Biochemist: Which surface of the target does this antibody Fv cover? The target is the Legionella UPF0235 protein NCTC11991_03287.

Target sequence: MIYLYPWYKQKDNGLILSLLIQPGAKCNQVVGAVGEELKIKIAAPSIEDKANMELVRYLSVLFKVPKSQIKIKRGLKSRHKIIEVIGCGVDALQWCKIKE

Starting design: VH: QVQLVESGGGVVRPGRSLRLSCAASGFDFSFKNMNWVRQAPGKGLEWVAYINSGGNTKYYRDSVKGRFTISRDDSKNTLYLQMNSLRTEDTAVYYCARFSWVRVGGGDGLQTIEVWGLGTTVTVSS VL: DIVMTQSPLSLSVTPGEPASISCRSSQSLLHEKGNNLLDWYLQKPGHSPQLLIYLASNRASGVPDRFSGSGSGTEYTLKISRVEAEDVGVYYCMQLLKTPLTFGQGTKLEIK

Structural biologist: It covers the N-terminal loop, nearby strands and the region around E36. Antibody residues carry HC or LC for heavy or light chain; unprefixed residues are the target's, and numbering is sequential along each chain. All structures and binding outcomes here are computed, not measured.

Biochemist: The first trial is HC S53R, at a CDR-H2 serine resting against K9. Does it improve or spoil binding?

Structural biologist: It spoils predicted binding. No reliable pose emerges, so the cause is unclear.

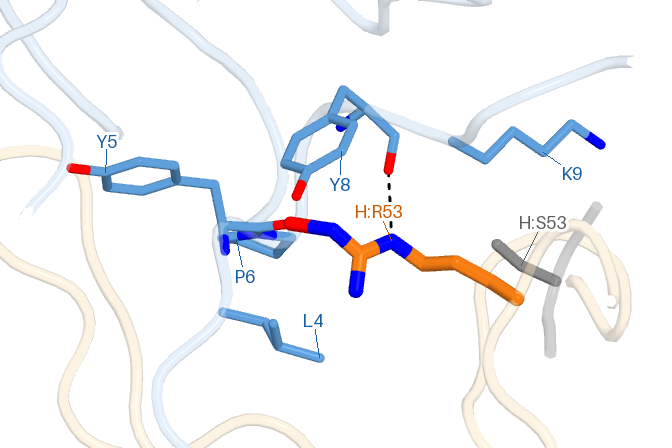
HC S53R near Y5, Y8 and K9, with the old side chain gray, the new orange and target residues blue. Throughout, dashed lines are the polar contacts of just the one model drawn; the text counts only contacts that most of the models share.

Biochemist: In CDR-H3, HC W101 lies against L4, Y5, P6 and E36. Is HC W101Y a poorer binder than the parent sequence, our best so far?

Structural biologist: Yes, it is predicted to be poorer, with an uncertain pose. Tyrosine's smaller ring may cover this patch less well.

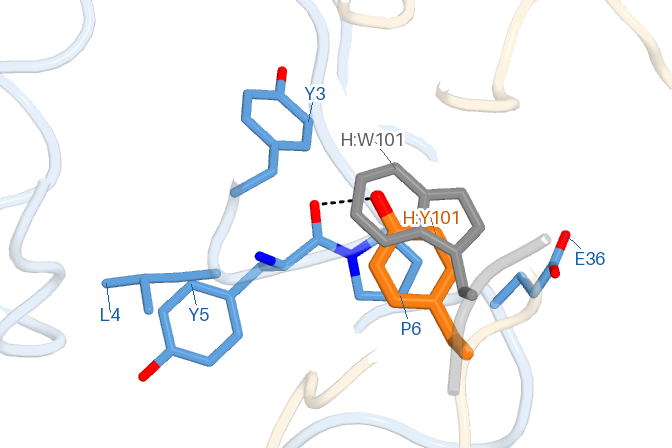
HC W101Y near L4, Y5, P6 and E36.

Biochemist: HC N56 in CDR-H2 grazes Q10, K11 and D12. Does HC N56Y outperform the parent sequence?

Structural biologist: No, it underperforms in the model and cannot be placed reliably. A bulky ring may suit this polar edge poorly.

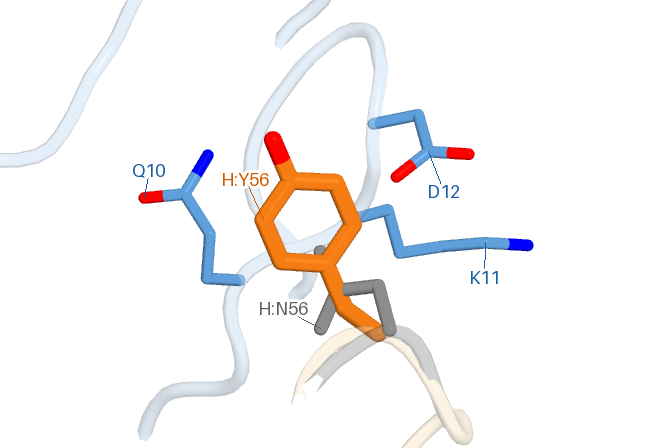
HC N56Y, overlaid on the earlier pose, near Q10, K11 and D12.

Biochemist: Would HC N52I, at a CDR-H2 position without lasting target contact, help or hurt?

Structural biologist: Hurt, the prediction says. The pose is unresolved, and contacts offer no explanation.

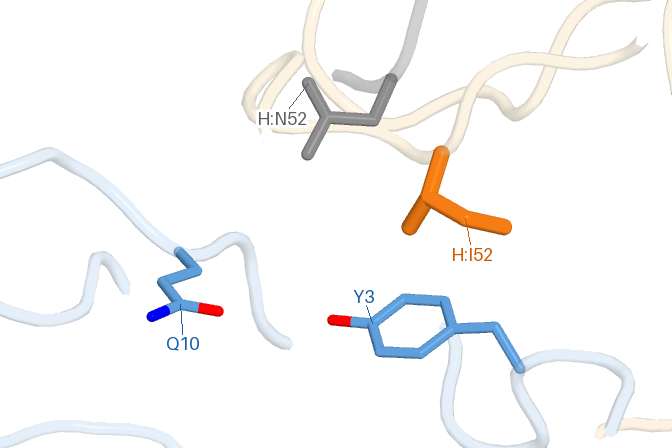
HC N52I with Y3 and Q10.

Biochemist: In CDR-H1, the backbone of HC S30 hydrogen-bonds to K9. Is binding better or worse after HC S30I?

Structural biologist: Worse, as modelled, with no dependable pose. Branched isoleucine might disturb the loop's shape.

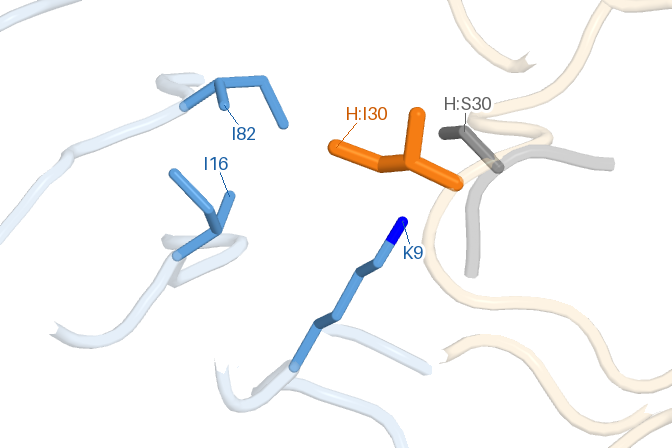
HC S30I near K9, I16 and I82.

Biochemist: Evaluate LC L96K, at a CDR-L3 leucine that just brushes I2: better, worse or equivalent?

Structural biologist: A better predicted binder, which becomes the parent sequence. Lysine settles against I2, as does HC F99. Its flexible hydrocarbon stem may fit where branched leucine cannot.

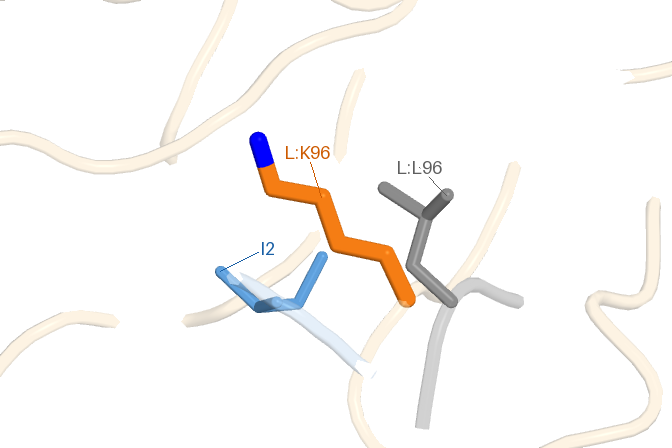
LC L96K beside I2.

Biochemist: On this background, does HC S53R, again replacing the serine against K9, improve or spoil binding?

Structural biologist: It improves predicted binding and is kept. Arginine contacts L4 and K9 and hydrogen-bonds to the backbone of Y5 and Y8. HC S30 gains a hydrogen bond to K9, while HC D74 loses its K9 salt bridge and HC F31 its W7 contact. Only LC L96K distinguishes this from the first trial, so perhaps it steadies the interface enough for arginine to reach the backbone.

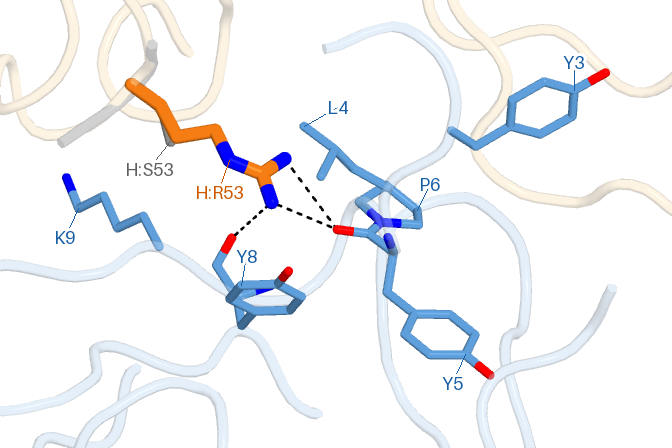
HC S53R near L4, Y5, Y8 and K9.

Biochemist: Is HC W101H, replacing the tryptophan against L4, Y5, P6 and E36, a poorer binder?

Structural biologist: Yes, far poorer in the prediction, with no settled pose. Histidine is probably too small and polar.

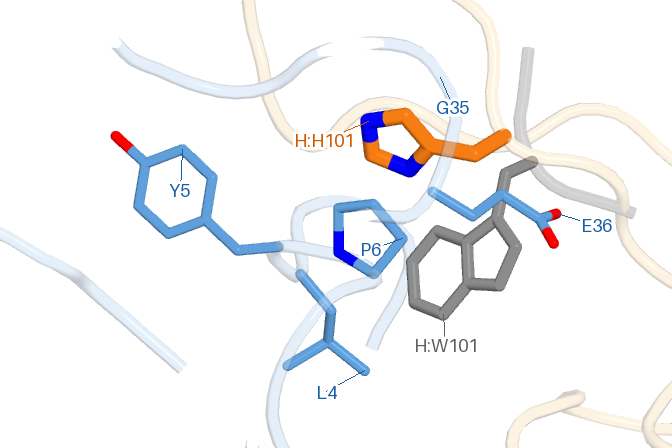
HC W101H near L4, Y5, P6 and E36.

Biochemist: Does HC W101M, facing that same patch, outperform the parent sequence?

Structural biologist: No, it is predicted to underperform badly, and its placement is uncertain. Methionine is hydrophobic but lacks the flat face that may matter here.

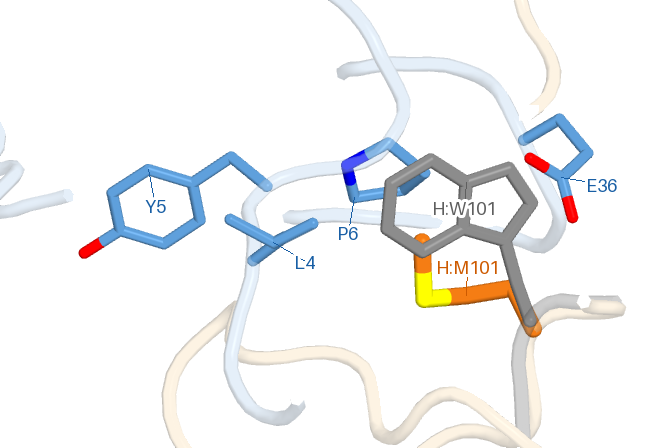
HC W101M near L4, Y5, P6 and E36.

Biochemist: Would HC W101I help or hurt there?

Structural biologist: It is expected to hurt greatly. Isoleucine keeps P6 and E36 but loses L4 and Y5, although HC Q111 now meets L4. Spanning the patch seems to require tryptophan's broad ring system.

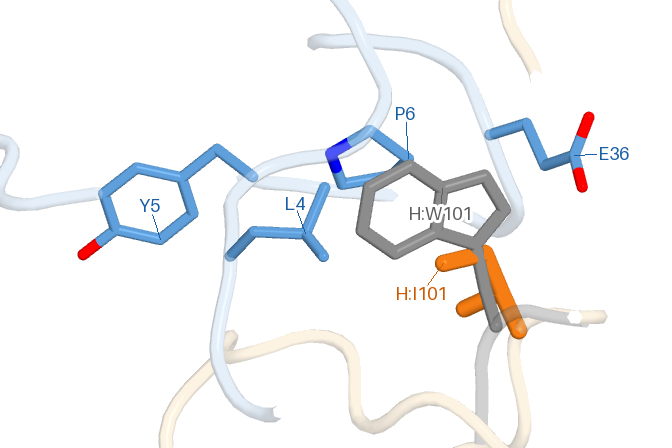
HC W101I near L4, Y5, P6 and E36.

Biochemist: HC R53 touches L4 and K9 and bonds to the Y5 and Y8 backbone. Is binding better or worse after HC R53G?

Structural biologist: Far worse, by prediction, with no trustworthy pose. Glycine has no side chain to make those bonds and may also loosen the loop.

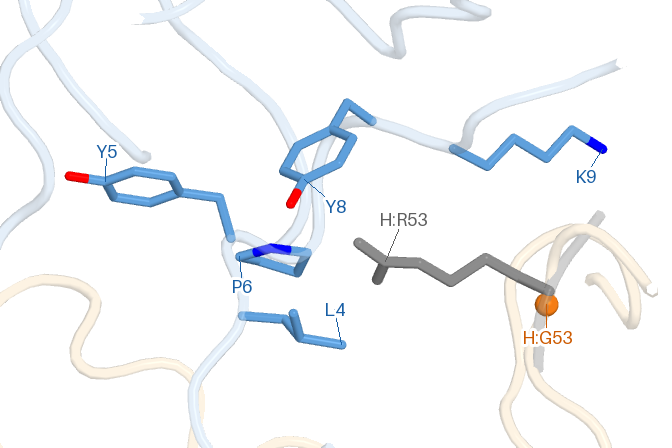
HC R53G, overlaid on the earlier pose, near L4, Y5, Y8 and K9.

Biochemist: HC G109 in CDR-H3 shares a backbone hydrogen bond with L4. How does HC G109R rate: better, worse or equivalent?

Structural biologist: A worse binder in the model. The bond survives, but arginine adds no contact, so its bulk and charge may bring cost without benefit.

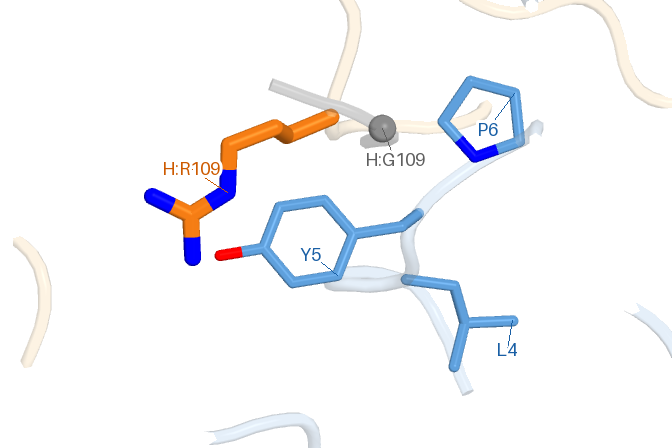
HC G109R near L4, Y5 and P6.

Biochemist: HC F31 in CDR-H1 sits against Y8, K9, I16 and S18. Does HC F31D improve or spoil binding?

Structural biologist: It severely spoils predicted binding, leaving the pose undetermined. A short, charged side chain probably cannot replace a ring on this partly hydrophobic surface.

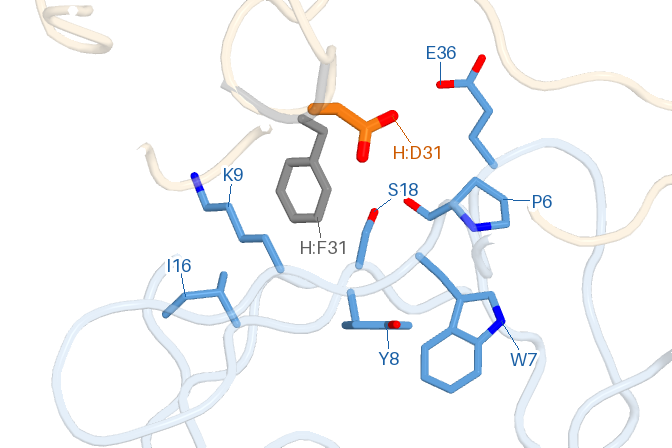
HC F31D, overlaid on the earlier pose, near Y8, K9, I16 and S18.

Biochemist: Is HC G109F, replacing the glycine bonded to L4, poorer than the parent sequence?

Structural biologist: No, it is a better predicted binder, and the change stays. The ring lies against Y5, P6 and A33, while HC R103 gains packing with A33 and a hydrogen bond to its backbone. This largely nonpolar patch apparently suits phenylalanine better than arginine.

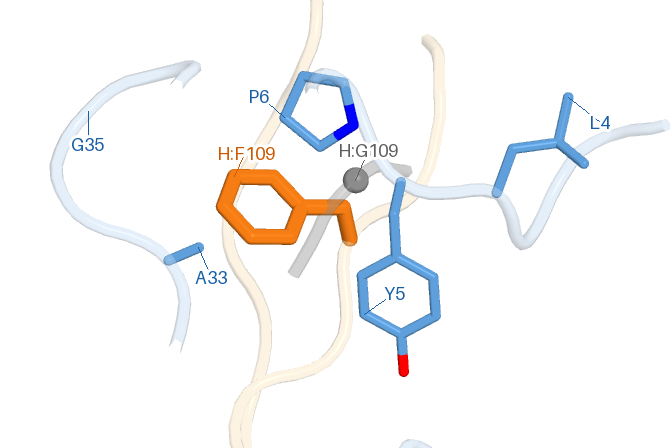
HC G109F near Y5, P6 and A33.

Biochemist: Does HC F31W, replacing the ring against Y8, K9, I16 and S18, outperform that design?

Structural biologist: Yes, it outperforms in the prediction and is carried forward. Tryptophan keeps those neighbors and adds W7 and L17, suggesting fuller coverage of the strands. Elsewhere, HC F99 reaches M1, and HC R103 loses its packing with A33.

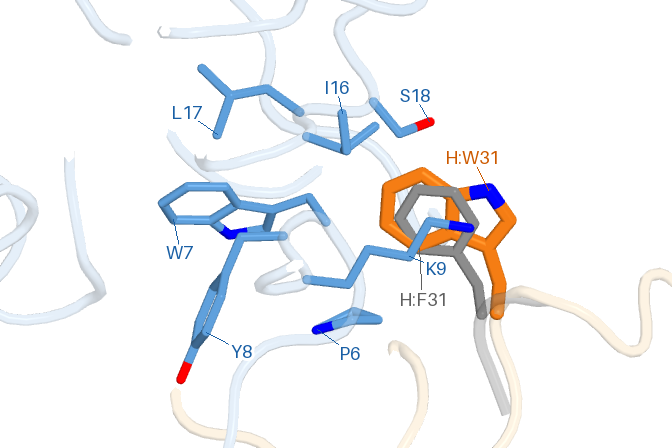
HC F31W near W7, Y8, K9, I16, L17 and S18.

Biochemist: Would HC W31V, on that same surface, help or hurt?

Structural biologist: Hurt greatly, as computed, with no convincing pose. Valine's result suggests that hydrophobicity without a large ring is insufficient.

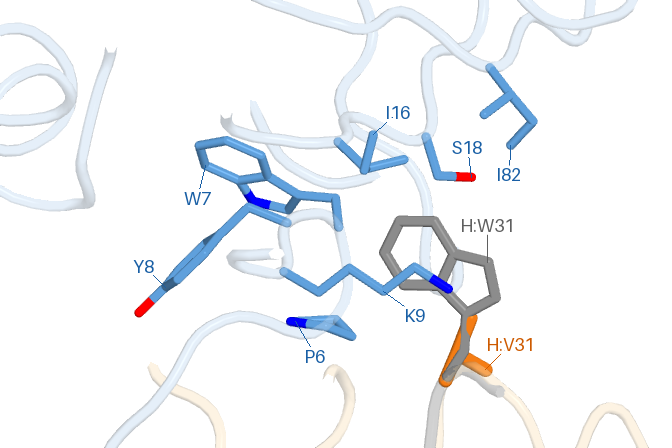
HC W31V, overlaid on the earlier pose, near W7, Y8, K9 and I16.

Biochemist: HC R53 now touches K9 and still bonds to the Y5 and Y8 backbone. Is binding better or worse after the reversion HC R53S?

Structural biologist: Worse, the model indicates. Serine keeps K9 but loses the backbone bonds, presumably being too short. The hydrogen bond HC S30 gained to K9 also disappears, as does the contact between HC W101 and E36.

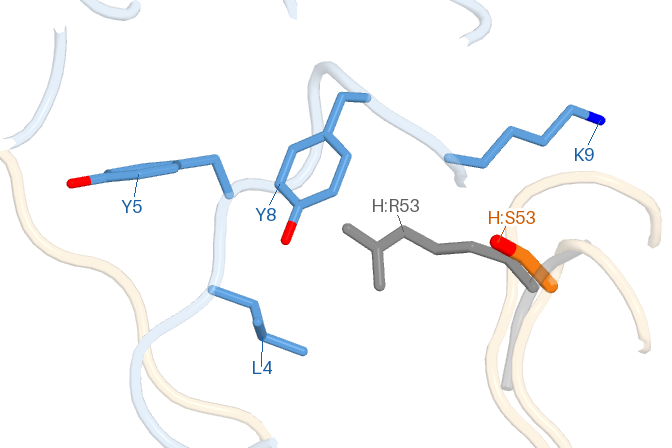
HC R53S near Y5, Y8 and K9.

Biochemist: Evaluate HC R103L, at the CDR-H3 arginine bonded to the A33 backbone: better, worse or equivalent?

Structural biologist: A worse predicted binder. Leucine makes no persistent contact, and HC F99 loses M1. The likely reason is that leucine's side chain cannot donate a hydrogen bond.

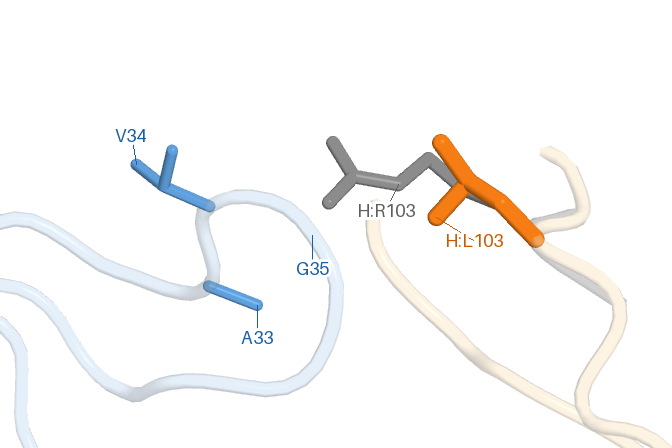
HC R103L near A33, V34 and G35.

Biochemist: Which design is best overall?

Structural biologist: The one carrying LC L96K + HC S53R + HC G109F + HC F31W. It is predicted to bind far better than the start, with a confidently modelled interface.

Its sequence is: VH: QVQLVESGGGVVRPGRSLRLSCAASGFDFSWKNMNWVRQAPGKGLEWVAYINRGGNTKYYRDSVKGRFTISRDDSKNTLYLQMNSLRTEDTAVYYCARFSWVRVGGGDFLQTIEVWGLGTTVTVSS VL: DIVMTQSPLSLSVTPGEPASISCRSSQSLLHEKGNNLLDWYLQKPGHSPQLLIYLASNRASGVPDRFSGSGSGTEYTLKISRVEAEDVGVYYCMQKLKTPLTFGQGTKLEIK

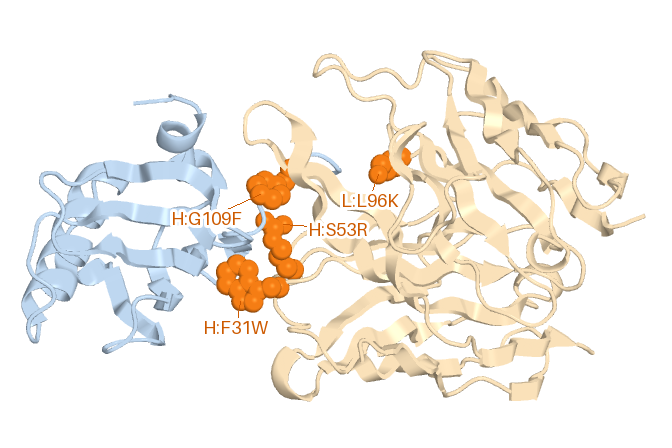
The final complex, with the target pale blue, the binder pale orange and side chains that differ from the start as orange spheres.

Biochemist: What does this target want from a binder?

Structural biologist: The predictions favor broad aromatic side chains: tryptophan at HC 31 over the strands around Y8 and I16, tryptophan at HC 101 across L4, Y5, P6 and E36, and phenylalanine at HC 109 against Y5, P6 and A33. They also favor arginines that hydrogen-bond to the target's backbone, at HC 53 and HC 103. Lysine is preferred at LC 96 beside I2, and the HC 53 arginine helps only once that lysine is present, so a rejected change can merit another try on a new background.

The predictions disfavor smaller side chains at HC 31 or HC 101, even hydrophobic ones, along with arginine at HC 109 and leucine at HC 103. On the starting background, they also disfavor replacing the small polar residues at HC 30, HC 52 and HC 56 with bulkier, more hydrophobic ones.